Mutations in a nanobody against a SirA family protein

The target is a bacterial SirA family protein. The site on it is formed by helices and neighbouring loops, and it mixes aromatic and charged side chains.

Target sequence: MNTDPEFLLLIKSAGIGDGEPDLGEKLMKAFLSTLLDSKRIPARLVFLSSGVFLTTRGSPVLDLLQQFEQAGSQILSCGTCLEYYQRKDALLIGEPTNMRDTVDAMLSFSRVVTP

Starting nanobody: EVQLVESGGGLVQAGGSLRLFCAASGFTFDDYFMAWLRQAPGKRREWVADIDSDGGALYADSVKDRFTISRDNAKNTVSLQMNSLKPEDTAIYFCARVGFASLGLIVRGSLPGAYWGQGTQVTVSS

A model of the two together, with the target as the first chain:
Amino acid sequence: MNTDPEFLLLIKSAGIGDGEPDLGEKLMKAFLSTLLDSKRIPARLVFLSSGVFLTTRGSPVLDLLQQFEQAGSQILSCGTCLEYYQRKDALLIGEPTNMRDTVDAMLSFSRVVTP
Amino acid sequence: EVQLVESGGGLVQAGGSLRLFCAASGFTFDDYFMAWLRQAPGKRREWVADIDSDGGALYADSVKDRFTISRDNAKNTVSLQMNSLKPEDTAIYFCARVGFASLGLIVRGSLPGAYWGQGTQVTVSS
């Protein structure tokens, strides 16, 4: 399965929306699952802020993220964010990244989706 | 109703050990992270440790290698073993129930919607 080289998925929170946290978590899981089923796979996923809880131990979406990685997606988590939340040693998928590379990616991909 | 009851605090000399316990009721214990936070006199509440539903634990740098958080999902309890205690560990220790989406706020010691117990005092004399 090939990824879309013009598609960056930028995830800035552990959940979708500003409402109830448990609903936001369910929506994030549904979003990722639906995106996988669509076969519209981003070339890169970048996790910022509380979004880094999705790539660290205890995340309810690790299985889904593994499927993105197996499809060829590059998975990156904000290193400063991991350090801030003291989750650097808890990263289970992908690699740390920094703000310079994140800004470069946001400016280079023609489709940047932020759910 | 959600209830968290901490116990096991007390007065101990520097270098000593204590084990704190938290009894939880009124919710599905296995669905939540559990956390210990502490508040020293005149200071903000700070995160000490948390543990996911499967037992994966993380610690603040100030307590790493001295404290151990654990949980017993059959008994709905979480505990904090505190070794090599220092006067700086003197604080009220609180047990908290934490939803996954609120983990980011608990590391900052302030969580809207988090449920706290009343706390148990730990005093470490020099």

Residues are numbered sequentially along each chain, not by an antibody scheme. The nanobody's CDR2 loop and nearby framework face target Arg57, Gly58, Gln86, Arg87 and Asp89, while its CDR3 loop covers the area around target Phe53 and Tyr85. All structures and binding changes here are computed, not measured.

Is it true that asparagine in place of Leu58 (CDR2) and proline in place of Gly104 (CDR3) would leave the nanobody's binding unaffected?

Prediction: No, binding would rise greatly. Leu58 rests against target Arg87 and Ala90. Asn58 keeps the Arg87 contact and hydrogen-bonds to the side chain and backbone of target Arg57. Gly104 only grazes target Phe53 and Tyr85, whereas proline's ring sits against both and Ser50. Better polar pairing and a stiffer loop may each contribute. Both mutations are carried forward.

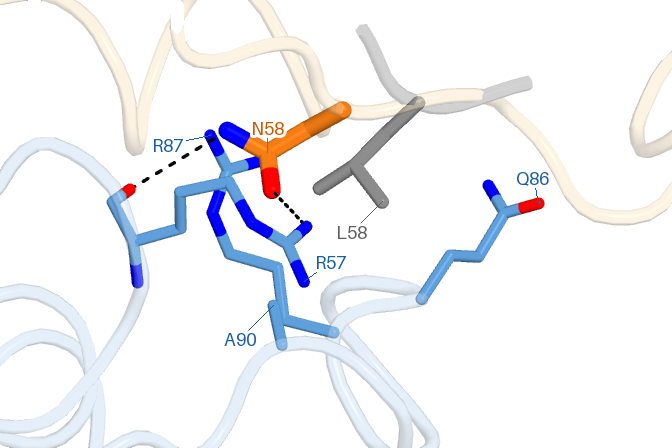
Asparagine in place of Leu58 near target Arg57 and Arg87, with the old side chain gray, the new orange and target residues blue. In every panel, a dashed line is a polar contact in that particular model; the discussion ignores those that don't recur across predictions.

Claim: isoleucine in place of Asp50 (CDR2) and glutamate in place of Pro104 make a better binder than the best design so far. Agree or disagree?

Prediction: Disagree; it is expected to bind far worse. The variant has no reliable placement, so its contacts are unknown. It gives up Asp50's salt bridge to target Arg87 and puts a charge where proline meets aromatic rings, and either could be costly.

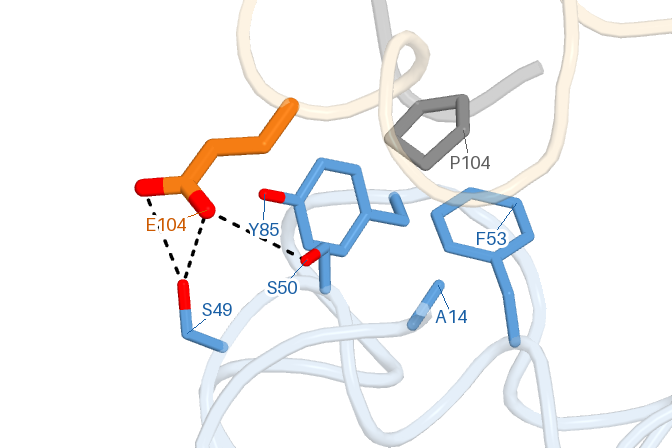
Glutamate in place of Pro104, with target Ser50, Phe53 and Tyr85.

Is glutamate in place of Gly56 (CDR2), with leucine in place of Phe100 (CDR3), deleterious to binding?

Prediction: Yes, strongly deleterious. No dependable bound structure emerges. Gly56 merely brushes target Arg57, but Phe100 lies against a broad patch including target Phe53, Leu54 and Pro60, which the smaller leucine may fail to cover.

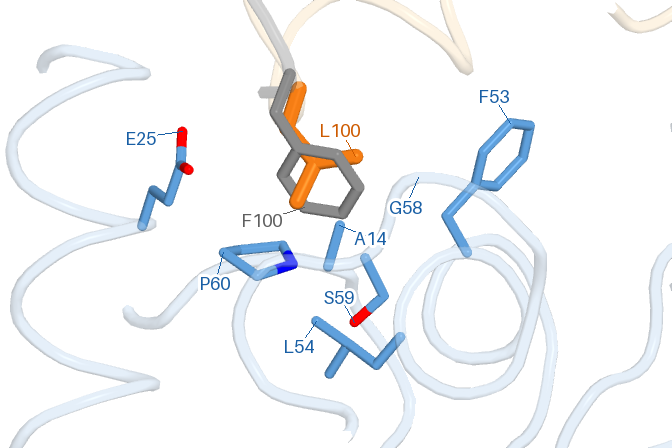
Leucine in place of Phe100, with target Phe53, Leu54 and Pro60.

Is it true that glutamate in place of Gly56 and tyrosine in place of Asn58 would leave binding unaffected?

Prediction: No, binding would drop sharply. Glu56 finds no lasting partner. Tyr58 touches target Arg57 and Ala90 without asparagine's hydrogen bonds. Nanobody Asp50 also loses its salt bridge to target Arg87, and nanobody Ala57 its backbone hydrogen bond to target Arg57, suggesting that added bulk unsettles CDR2.

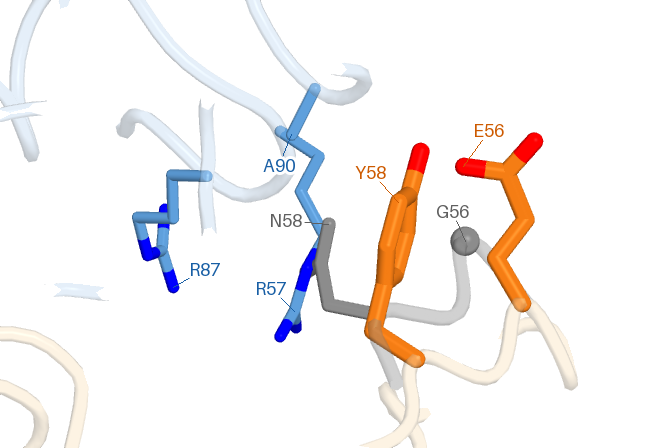
Tyrosine in place of Asn58 and glutamate in place of Gly56, with target Arg57, Arg87 and Ala90.

Claim: serine in place of Asp52 (CDR2) and tyrosine in place of Asn58 improve on the best design so far. Agree or disagree?

Prediction: Disagree; modelled binding is far worse. Serine loses Asp52's contact with target Gly58. Tyrosine hydrogen-bonds to the backbone of target Gln86 instead of to Arg57, and the salt bridge from nanobody Asp50 disappears again. That shared loss casts suspicion on tyrosine, though neither trial isolates it.

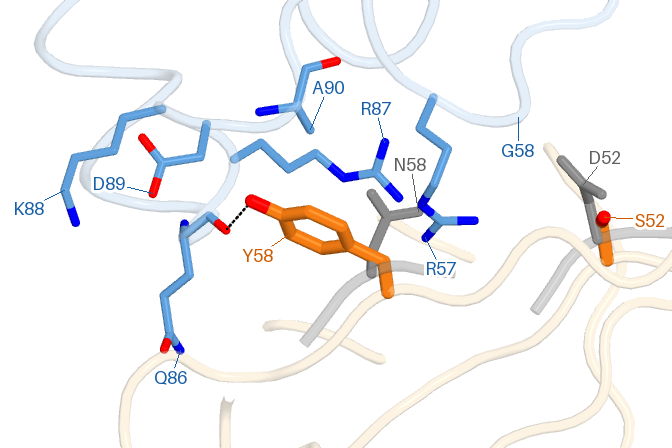
Tyrosine in place of Asn58 and serine in place of Asp52, with target Arg57, Gly58, Gln86 and Arg87.

Is serine in place of Gly99, with glutamate in place of Leu111, both in CDR3, deleterious to binding?

Prediction: No; it is advantageous. Neither original residue holds a contact with the target. Ser99 only skims target Asp22 and Glu111 has no steady partner, so the contacts do not explain the gain. Both mutations join the best design so far.

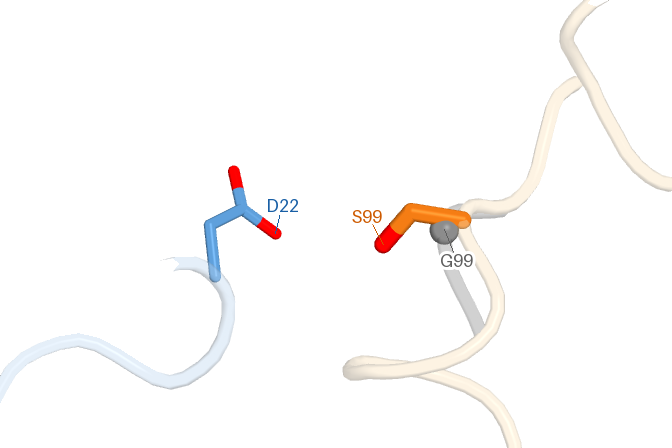
Serine in place of Gly99, with target Asp22.

Is it true that glutamine in place of Phe33 (CDR1) and asparagine in place of Ala101 (CDR3) would leave binding unaffected?

Prediction: No, binding would fall steeply. Gln33 trades a ring's packing against target Gly58 for a hydrogen bond to its backbone. Asn101 keeps alanine's contact with target Pro21 and bonds to the backbone of target Gly15. Polar groups must shed water to enter an interface, and these bonds may not repay that cost.

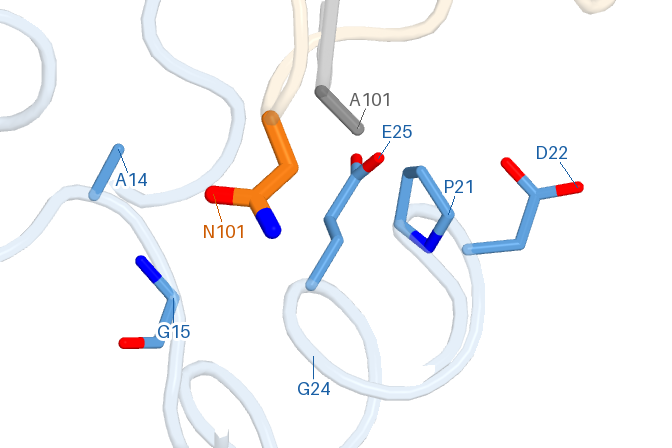
Asparagine in place of Ala101, with target Gly15 and Pro21.

Claim: threonine in place of Tyr59 (CDR2) and leucine in place of Pro104 make a better binder than the best design so far. Agree or disagree?

Prediction: Disagree; it is computed to bind much worse. Either residue at position 59 just brushes target Gln86. Leu104 keeps proline's contacts with target Ser50 and Phe53 and also reaches Tyr85, so lost contacts do not explain the result. Proline's rigidity or tyrosine's support of the nanobody fold may matter.

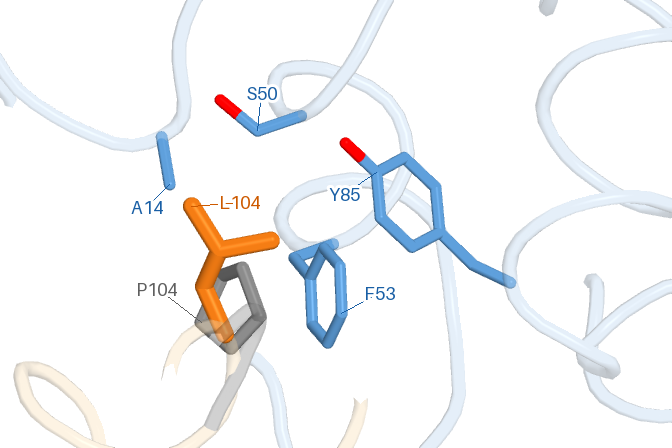
Leucine in place of Pro104, with target Ser50, Phe53 and Tyr85.

Is glycine in place of Phe100, with tryptophan in place of Pro104, deleterious to binding?

Prediction: Yes, severely. The variant cannot be placed on the target with confidence. Glycine removes the ring that covers target Phe53, Leu54 and Pro60, while tryptophan may be too large for proline's spot beside target Ser50.

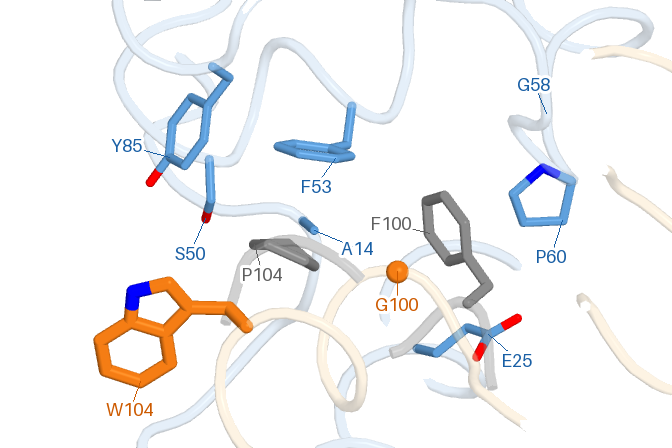
Glycine in place of Phe100 and tryptophan in place of Pro104, laid onto the earlier design's pose, with target Ser50, Phe53 and Pro60.

Is it true that aspartate in place of Asn58 and isoleucine in place of Ala101 would leave binding unaffected?

Prediction: No, binding would drop greatly. Asp58 replaces asparagine's contacts with salt bridges to target Arg57 and Arg87, and Ile101 reaches beyond target Pro21 to Ala14 and Glu25. Nanobody Asp52 loses touch with target Gly58, but the contacts otherwise look favorable and explain little. Burying a charge or crowding CDR3 could be responsible.

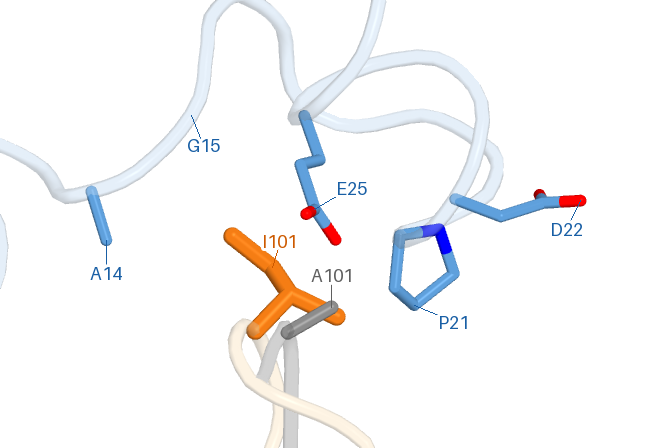
Isoleucine in place of Ala101, with target Ala14, Pro21 and Glu25.

Claim: leucine in place of Phe100 and arginine in place of Ala101 improve on the best design so far. Agree or disagree?

Prediction: Disagree; expected binding is far worse. As in the earlier trials that replace Phe100, no trustworthy bound arrangement results. Losing the ring is a plausible cause, though a long, charged arginine may also fit poorly where alanine meets target Pro21.

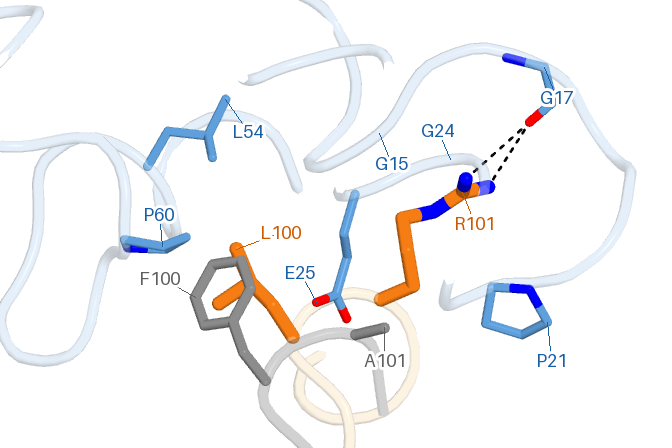
Leucine in place of Phe100 and arginine in place of Ala101, with target Pro21, Glu25, Leu54 and Pro60.

Is valine in place of Ile106, with glutamate in place of Pro112, both in CDR3, deleterious to binding?

Prediction: No; it is advantageous. Neither position has a stable target contact before or after, and nanobody Asn58 even loses its bond to the backbone of target Arg57. The contacts leave the gain unexplained, though a change in loop shape is possible. Both mutations are carried forward.

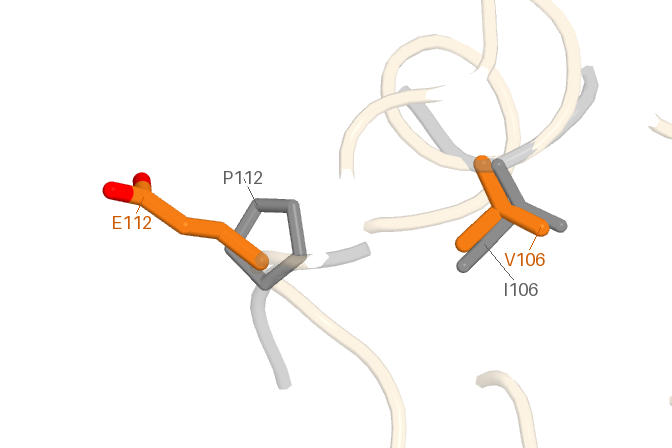
Valine in place of Ile106 and glutamate in place of Pro112, with no target residue close enough to draw.

Is it true that glycine in place of both Phe33 and Pro104 would leave binding unaffected?

Prediction: No, binding would fall sharply. Position 33 loses its contact with target Gly58, and position 104 goes from resting on target Ser50 and Phe53 to grazing Phe53 and Tyr85. The glycines probably leave gaps and loosen their loops.

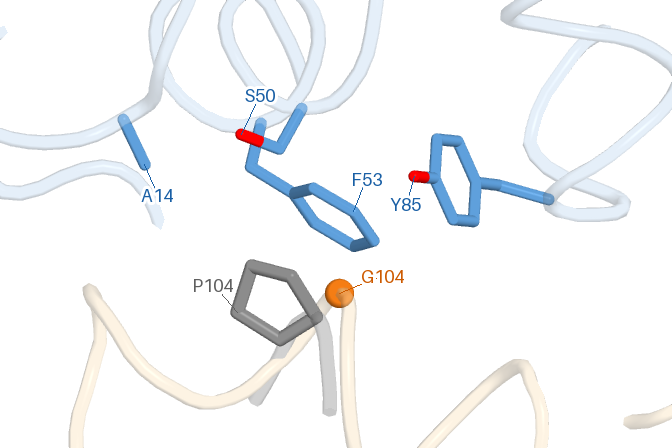
Glycine in place of Pro104, with target Ser50, Phe53 and Tyr85.

Claim: glutamate in place of Asn58 and leucine in place of Val107 (CDR3) make a better binder than the best design so far. Agree or disagree?

Prediction: Disagree; modelled binding is much weaker. Glu58 swaps the hydrogen bond to target Arg57 for a salt bridge and reaches target Ala90. Leu107 keeps valine's contacts with target Phe53 and Tyr85 and adds Arg87. These contacts do not account for the drop, though two longer side chains near target Arg87 may crowd it.

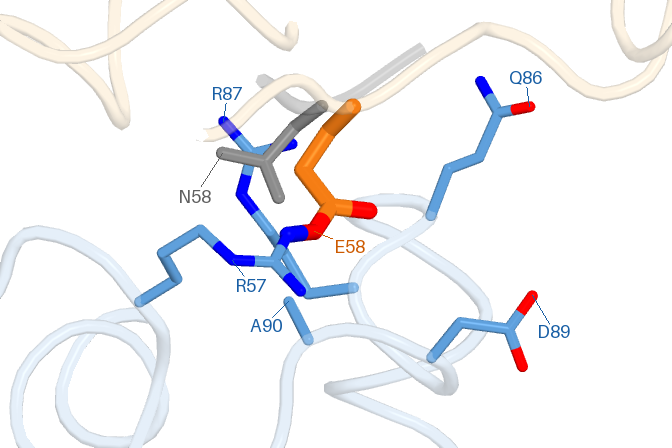
Glutamate in place of Asn58, with target Arg57, Arg87 and Ala90.

Is leucine in place of Asn58, with glycine in place of Pro104, deleterious to binding?

Prediction: Yes, strongly. Both are the starting residues. Leu58 touches target Arg87 and Ala90 but cannot make asparagine's hydrogen bond to target Arg57, and Gly104 gives up proline's close packing. Nanobody Ala57 and Val107 also lose their links to target Arg57 and Phe53 respectively, so Asn58 and Pro104 together may steady their neighbours.

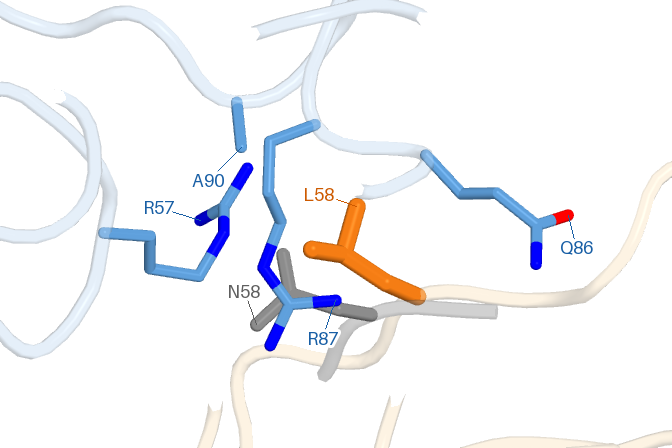
Leucine in place of Asn58, with target Arg57, Arg87 and Ala90.

The best design overall carries Asn58, Ser99, Pro104, Val106, Glu111 and Glu112. Its interface is modelled with confidence, and it is predicted to bind far better than the starting nanobody.

Final sequence: EVQLVESGGGLVQAGGSLRLFCAASGFTFDDYFMAWLRQAPGKRREWVADIDSDGGANYADSVKDRFTISRDNAKNTVSLQMNSLKPEDTAIYFCARVSFASLPLVVRGSEEGAYWGQGTQVTVSS

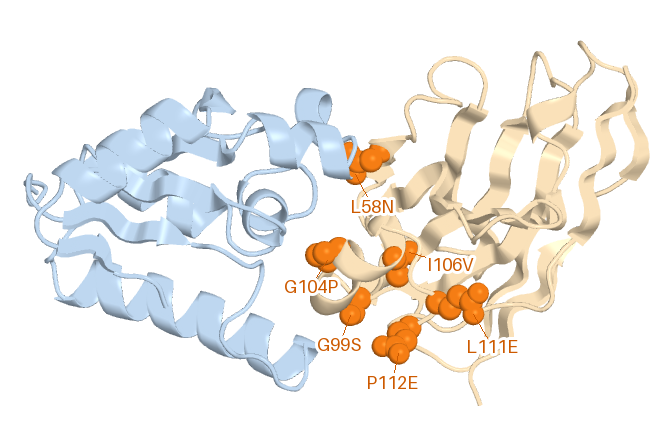
The final complex, with the target pale blue, the nanobody pale orange and side chains that differ from the start as orange spheres.

Against this target, the predictions favor a nonpolar CDR3 face over target Phe53 and its surroundings: an aromatic Phe100, a small Ala101 and a rigid Pro104, supported by Leu103 and Val107. They also favor the nanobody's Phe33 ring on target Gly58, a compact, neutral Asn58 hydrogen-bonding to target Arg57, and an acidic Asp50 paired with target Arg87. Framework contacts with target Gln86 and Asp89 persist but are untested.

Because the mutations come in pairs, advice on any single position is an inference. The predictions disfavor shrinking nanobody Phe100 or Phe33, enlarging Ala101, replacing Pro104, or putting leucine, tyrosine or an acid at position 58, even when contacts are added. They leave room for gains at CDR3 positions that have little or no contact with the target.